Student: A glycine ends a helix at this site, the first of three in a row, leaving a stretch of surface with no side chains. It belongs to EthD, an ethyl tert-butyl ether degradation protein from Sordariales, possibly shown here as a single domain.

The target sequence is MASDTLTFLYPNDSQAGYDMDYLIDKHMPMIQSRWNRSGLTSWAVTNFTPDPEGMPPVYAFAANLIWDKKESLSEALGGGDLDSIVNDMTDFNKKKPIILVGDTVGKTL

The binder is a nanobody, numbered sequentially along its chain, and starts as EVQLVESGGGLVQAGGSLRLSCAASGSISRILAMGWYRQAPGKQRVVVASILSDGSAGYSNSVKGRFTISRDNAKNTVYLQMNSLKPEDTAVYYCWLFLYNGRLYWGQGTQVTVSS

Tutor: Every structure and every shift in binding we discuss is computed, with no measurement to confirm it. Each candidate is compared with the running best, initially the starting design.

Student: The binder's Leu104, in CDR3, rests on the target's helical Leu82, Asp83 and Val86. Does L104W weaken the interaction?

Tutor: Yes, it is predicted to. No reliable pose emerges, so the new contacts are unknown. An indole may be too bulky where leucine fits.

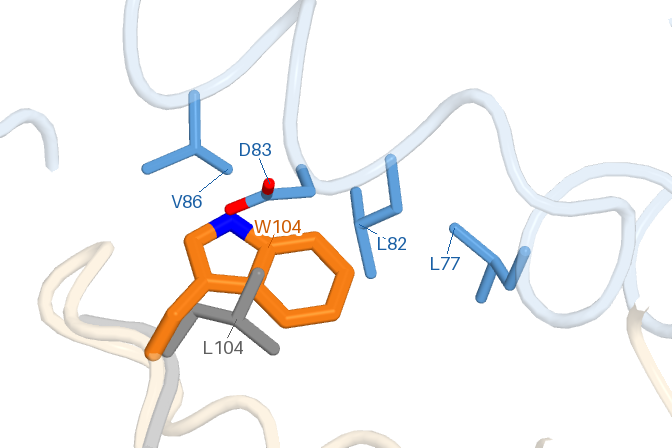
L104W overlaid on the earlier pose near the target's Leu82, Asp83 and Val86, with the old side chain gray, the new one orange and target residues blue. In every panel, a dashed line is a polar contact in that particular model; some don't hold up in repeat predictions, and the text doesn't count them.

Student: Ser50 in CDR2 hydrogen-bonds to the backbone of the target's Ser74. Does S50G make this a weaker binder?

Tutor: Yes, weaker in the prediction, and its placement is uncertain. Glycine has no hydroxyl to offer that backbone and may also loosen CDR2.

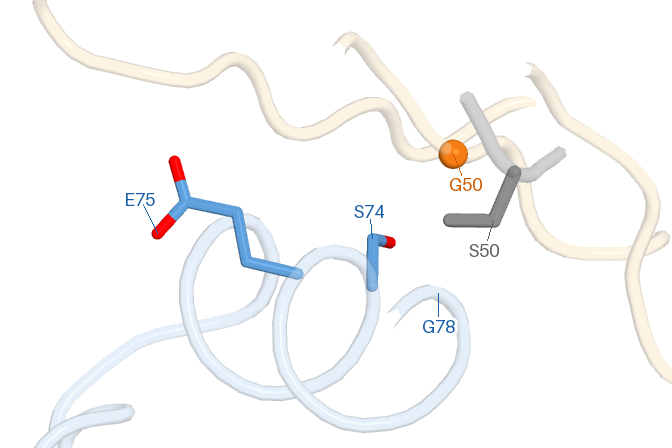
S50G beside the target's Ser74, Glu75 and Gly78.

Student: In CDR3, Asn101 and Gly102 both graze the target's Lys96 and Pro97, and Gly102 also brushes Val86 and Ile99. How would N101G+G102P change the interaction?

Tutor: It would be expected to weaken it, leaving no dependable pose. Moving a glycine and adding a proline could reshape the loop, though I can't separate the edits.

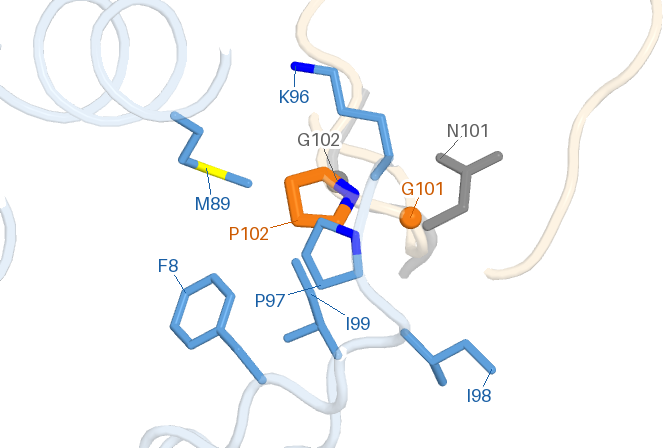
N101G+G102P overlaid on the earlier pose near the target's Lys96, Pro97 and Ile99.

Student: Phe98 in CDR3 lies against the target's Leu82, Val86 and Ile99. Does F98Q weaken the interaction?

Tutor: Yes, by prediction, and the complex is unresolved. A polar amide probably makes a poor substitute for a ring among those aliphatic side chains.

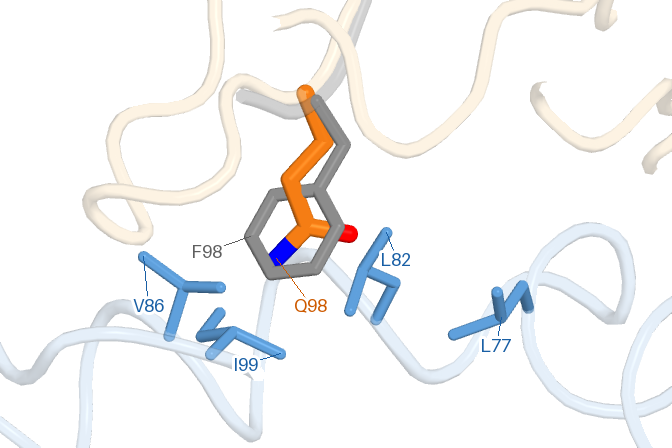
F98Q overlaid on the earlier pose among the target's Leu82, Val86 and Ile99.

Student: Leu32 in CDR1 meets the target's strand residues Ile99 and Val101, while Leu52 in CDR2 covers its Leu73, Ser74 and Leu77. Does L32V+L52E make a weaker binder?

Tutor: Yes, the computed binding is weaker, with no clear arrangement. Valine has less reach, and glutamate brings charge to a largely oily patch. Either could be responsible.

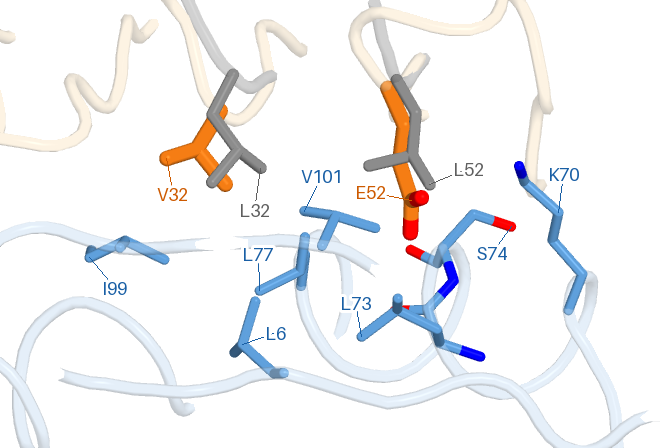
L32V+L52E overlaid on the earlier pose near the target's Leu73, Leu77, Ile99 and Val101.

Student: How would L52E+G102D change things? It replaces that same leucine and the lightly touching CDR3 glycine.

Tutor: It would weaken the modelled interaction, again without a trustworthy pose. Both carboxylates may land near hydrophobic surface. L52E recurs in these losses, but always with a partner, so it remains only a suspect.

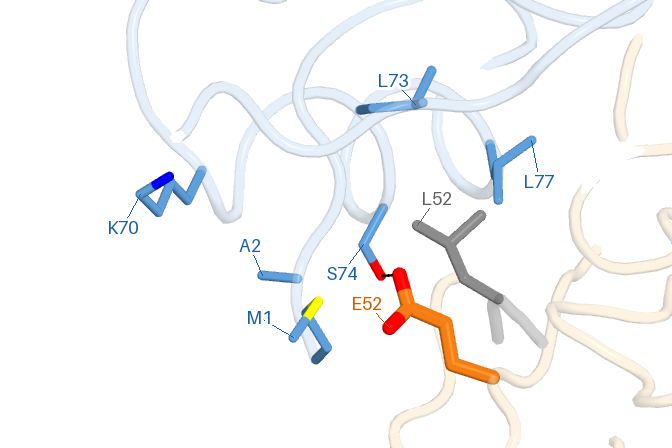
L52E near the target's Leu73, Ser74 and Leu77.

Student: Back to the binder's Leu104, on the target's Leu82, Asp83 and Val86. Does L104N weaken the interaction?

Tutor: Yes, the prediction weakens and the binder has no settled position. Asparagine is near leucine in size but polar. Together with the tryptophan result, this suggests that both shape and hydrophobicity matter here.

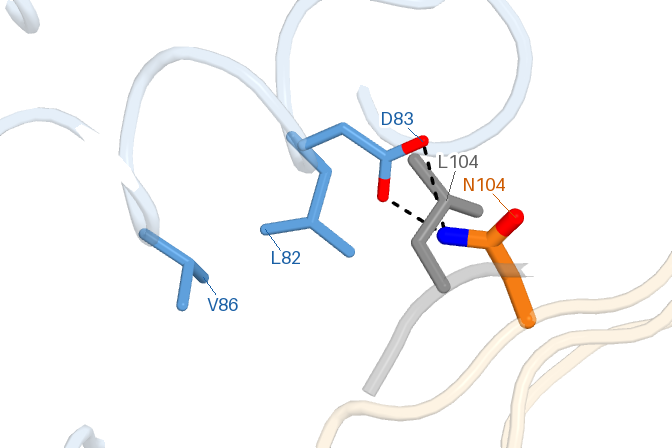
L104N beside the target's Leu82, Asp83 and Val86.

Student: Ala57 in CDR2 just reaches the target's Ser74, and the binder's Asn101 skims Lys96 and Pro97. Does A57L+N101V make a weaker binder?

Tutor: Yes, weaker as modelled, with no pose to rely on. Such faint original contacts don't explain the loss or tell us which edit matters.

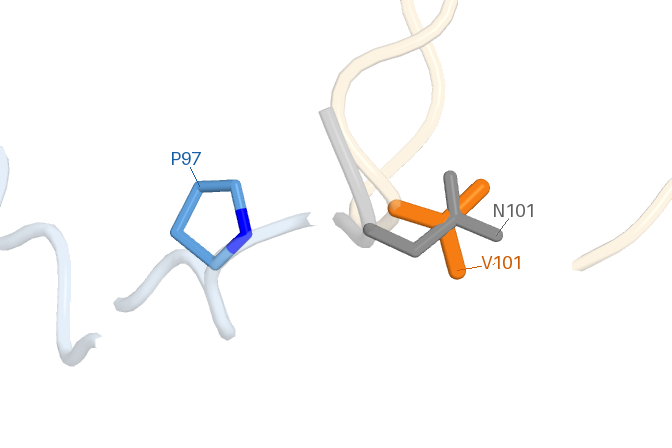
N101V near the target's Pro97.

Student: Asp54 in CDR2 has no lasting target contact. Tyr100 in CDR3 lies on the target's Val101 and makes a backbone-to-backbone hydrogen bond with its Ile99. How would D54G+Y100R change the interaction?

Tutor: It would weaken it, according to a prediction that leaves the geometry in doubt. Arginine could keep the backbone bond but may cover valine less well. The glycine could contribute too.

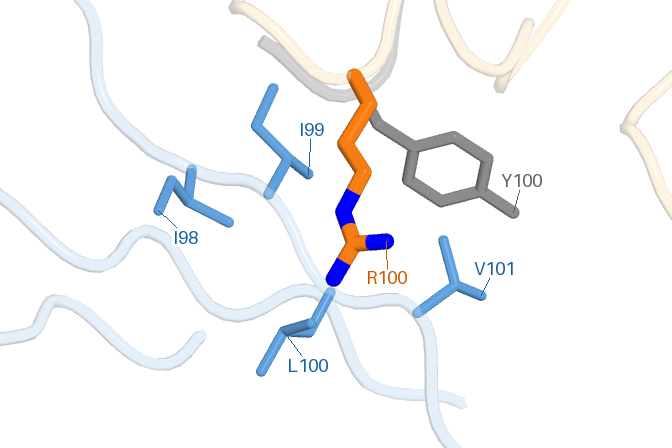
Y100R overlaid on the earlier pose near the target's Ile99 and Val101.

Student: Does L32Y+L104N weaken the interaction? One binder leucine sits on the target's Ile99 and Val101, the other on its Leu82, Asp83 and Val86.

Tutor: Yes, a weaker interaction is predicted, with no credible placement. L104N already loses ground alone, so this says little about tyrosine in CDR1.

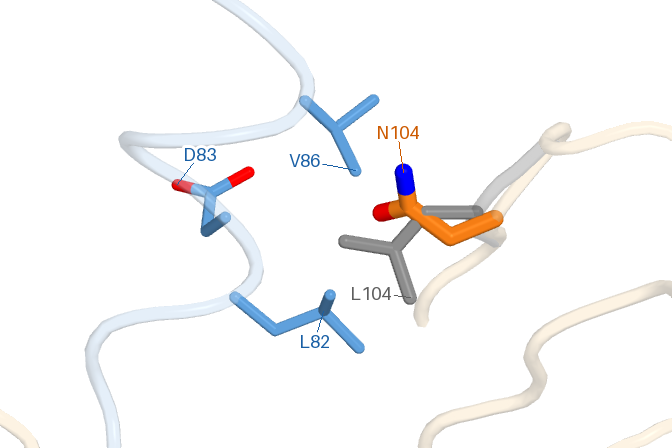
L104N overlaid on the earlier pose by the target's Leu82, Asp83 and Val86.

Student: What about changing only the binder's Asn101, at the fringe of the target's Lys96 and Pro97? Does N101P make a weaker binder?

Tutor: Yes, it is expected to, and the pose is undetermined. Proline restricts the backbone and removes a polar side chain, either of which might disturb CDR3. The starting design remains the running best.

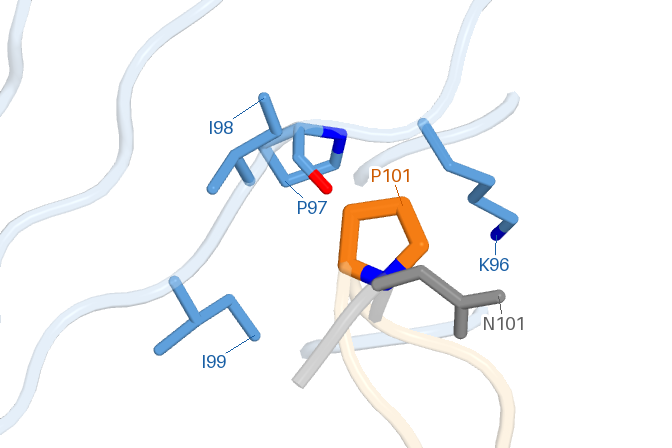
N101P overlaid on the earlier pose near the target's Lys96 and Pro97.

Student: In CDR2, Asp54 lacks a steady partner and Gly58 only brushes the target's Ser74. How would D54L+G58Y change the interaction?

Tutor: It would strengthen it greatly in the prediction, and this becomes the running best. Tyr58 lies against the target's Ser74 and Glu75, while Leu54 just reaches its Val101. CDR3 gains contacts too: Phe98 with the target's Leu77, Tyr100 with Ile99, and Arg103 with Lys96. A ring covering helix surface that glycine left bare is a plausible reason, but replacing the aspartate may also help, and neither edit is isolated.

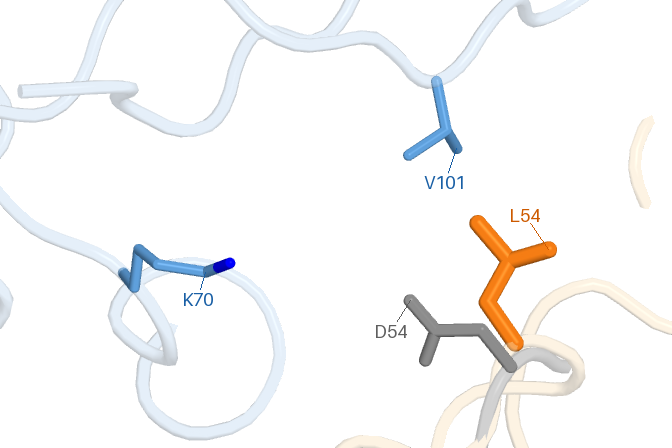
D54L near the target's Lys70 and Val101.

Student: The binder's new Leu54 grazes the target's Val101, and Leu99 in CDR3 grazes the target's Ile99. Does L54V+L99I weaken the interaction?

Tutor: Yes, the predicted loss is large, and no convincing pose remains. Those light contacts don't account for it. Both replacements branch close to the backbone, which might alter the loops.

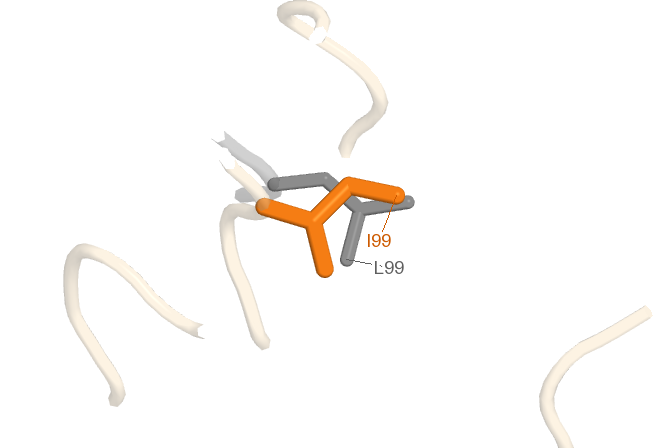
L99I, with no target residue close enough to be drawn.

Student: In CDR3, Trp96 rests on the target's Leu77 and Gly78, and Phe98 on its Leu77, Leu82, Val86 and Ile99. Does W96P+F98Y make a weaker binder?

Tutor: Yes, much weaker by computation, with the complex poorly defined. Proline removes a broad ring and may distort the loop's base, while tyrosine adds a hydroxyl among hydrophobic residues. Their shares can't be told apart.

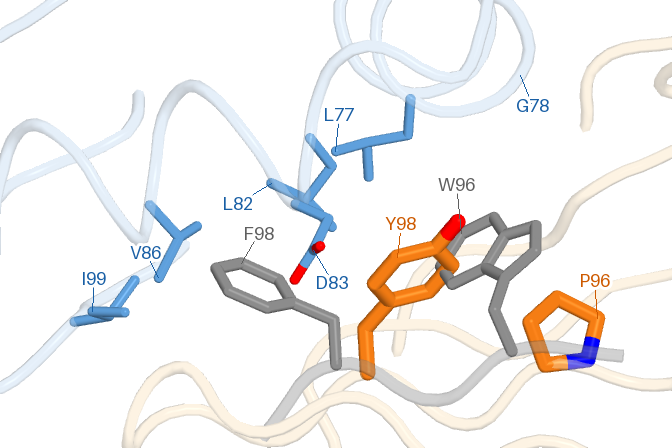
W96P+F98Y near the target's Leu77, Gly78, Leu82 and Val86.

Student: The binder's Asn101 still only skims the target's Lys96 and Pro97. How would N101D change the interaction?

Tutor: It would be expected to strengthen it, and the edit joins the running best. Asp101 now lies against the target's Lys96, while the binder's Arg103 gives up its packing there. Aspartate keeps asparagine's shape, unlike the glycine, valine and proline seen earlier, and its negative charge probably suits the lysine.

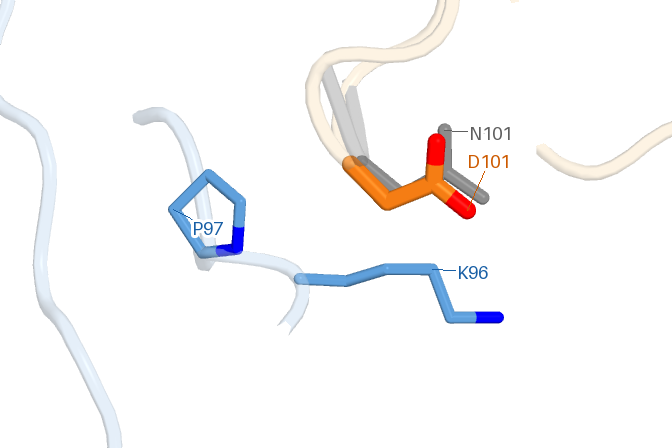
N101D beside the target's Lys96 and Pro97.

Student: Does L104D weaken the interaction, with the binder's leucine still on the target's Leu82, Asp83 and Val86?

Tutor: Yes, sharply, in a prediction that yields no firm pose. Aspartate gives up hydrophobic contact and may be repelled by the target's Asp83. None of the replacements here matches leucine.

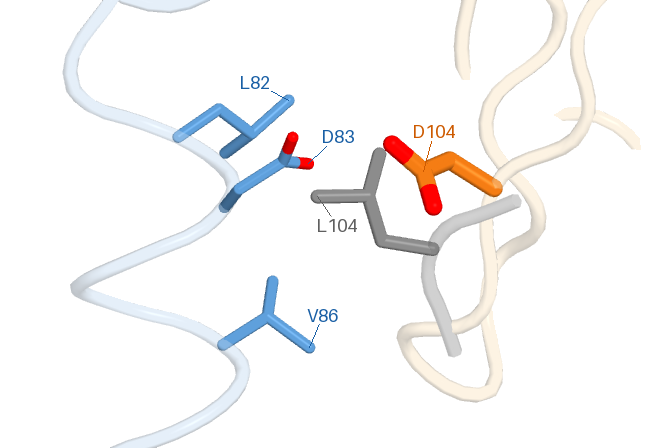
L104D beside the target's Leu82, Asp83 and Val86.

Student: Arg103 in CDR3 sits close to the target's Lys96, positive beside positive. Does R103Q make a weaker binder?

Tutor: No, predicted binding is essentially unchanged, so the running best keeps arginine. Gln103 settles against the lysine without the like charge. Perhaps water screens that repulsion enough that removing it gains little.

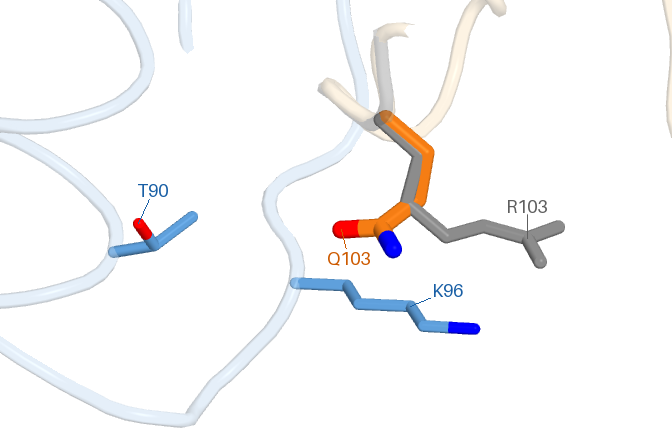
R103Q near the target's Thr90 and Lys96.

Student: The binder's Leu32 lies on the target's Ile99 and Val101, and its Gly102 brushes Val86, Pro97 and Ile99. How would L32M+G102W change the interaction?

Tutor: It would strengthen the modelled interaction, and both edits enter the running best. Met32 touches the target's Leu6, Leu77 and Val101. Trp102 reaches across its Phe8, Ile85, Val86, Met89, Asn93 and Ile99, and hydrogen-bonds to the Val86 backbone. The binder's framework Tyr37 also gains packing on the target's Gly79 and hydrogen bonds to the backbone of Gly78 and Gly79.

There are costs: the binder's Phe98 leaves the target's Ile99, Tyr100 loses its backbone bond to that residue, and Asp101 loses its packing on Lys96. The indole seems to fill a hydrophobic hollow between helix and strands, though flexible methionine may share the credit.

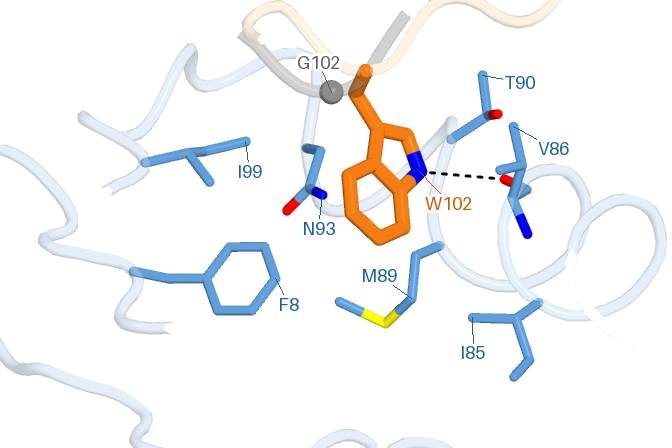
G102W among the target's Phe8, Ile85, Val86, Met89, Asn93 and Ile99.

Student: The binder's Phe98 now rests on the target's Leu77, Leu82 and Val86, and Trp102 occupies that hollow. Does F98Q+W102G weaken the interaction?

Tutor: Yes, heavily by prediction, and the placement becomes unreliable. Losing both rings probably strips away much of the hydrophobic contact. F98Q is unfavorable alone, so this doesn't isolate the tryptophan's worth.

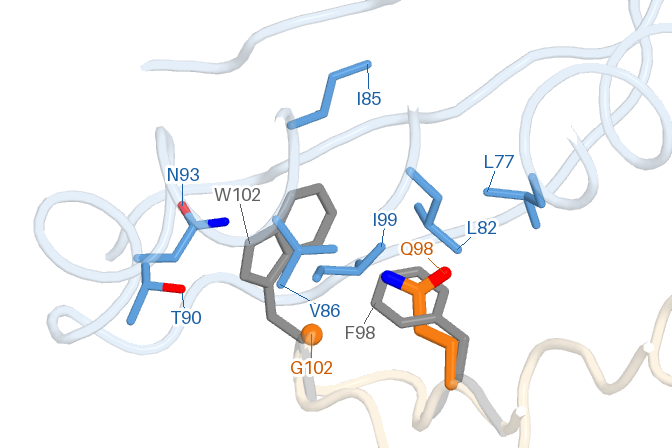
F98Q+W102G overlaid on the earlier pose near the target's Leu77, Leu82, Val86 and Ile99.

Student: Which design is best overall?

Tutor: The one carrying L32M+D54L+G58Y+N101D+G102W. It is predicted to bind far better than the start, with moderate confidence in its interface.

Its sequence is EVQLVESGGGLVQAGGSLRLSCAASGSISRIMAMGWYRQAPGKQRVVVASILSLGSAYYSNSVKGRFTISRDNAKNTVYLQMNSLKPEDTAVYYCWLFLYDWRLYWGQGTQVTVSS

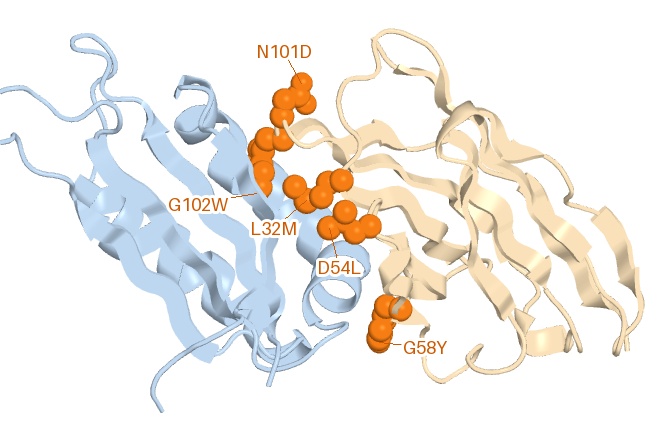
The final complex, with the target pale blue, the binder pale orange and side chains that differ from the start as orange spheres.

Student: So what does this target want from a binder?

Tutor: The predictions favor hydrophobic cover over its helices and neighboring strands. In CDR3, that means rings at Trp96, Phe98, Tyr100 and Trp102, with a medium-sized aliphatic Leu104 against the target's Leu82 and Val86. The binder's Met32 and Leu52 extend that cover, and Tyr58 lies along the helix at the target's Ser74 and Glu75.

They also favor keeping hydroxyls for hydrogen bonds: the binder's Ser50 and Ser56 to the target's Ser74, and Tyr37 to the backbone of the glycine run, where framework Val47 also rests. Aspartate is preferred at binder position 101, although its packing on the target's lysine doesn't persist.

They argue against polar or oversized side chains at binder position 104, glutamine at 98, glycine at 50 and proline at 101. Charge at 52 or 100 and proline at 96 or 102 look risky too, but that evidence, like the support for Met32, Leu54, Tyr58 and Trp102, comes only from paired edits.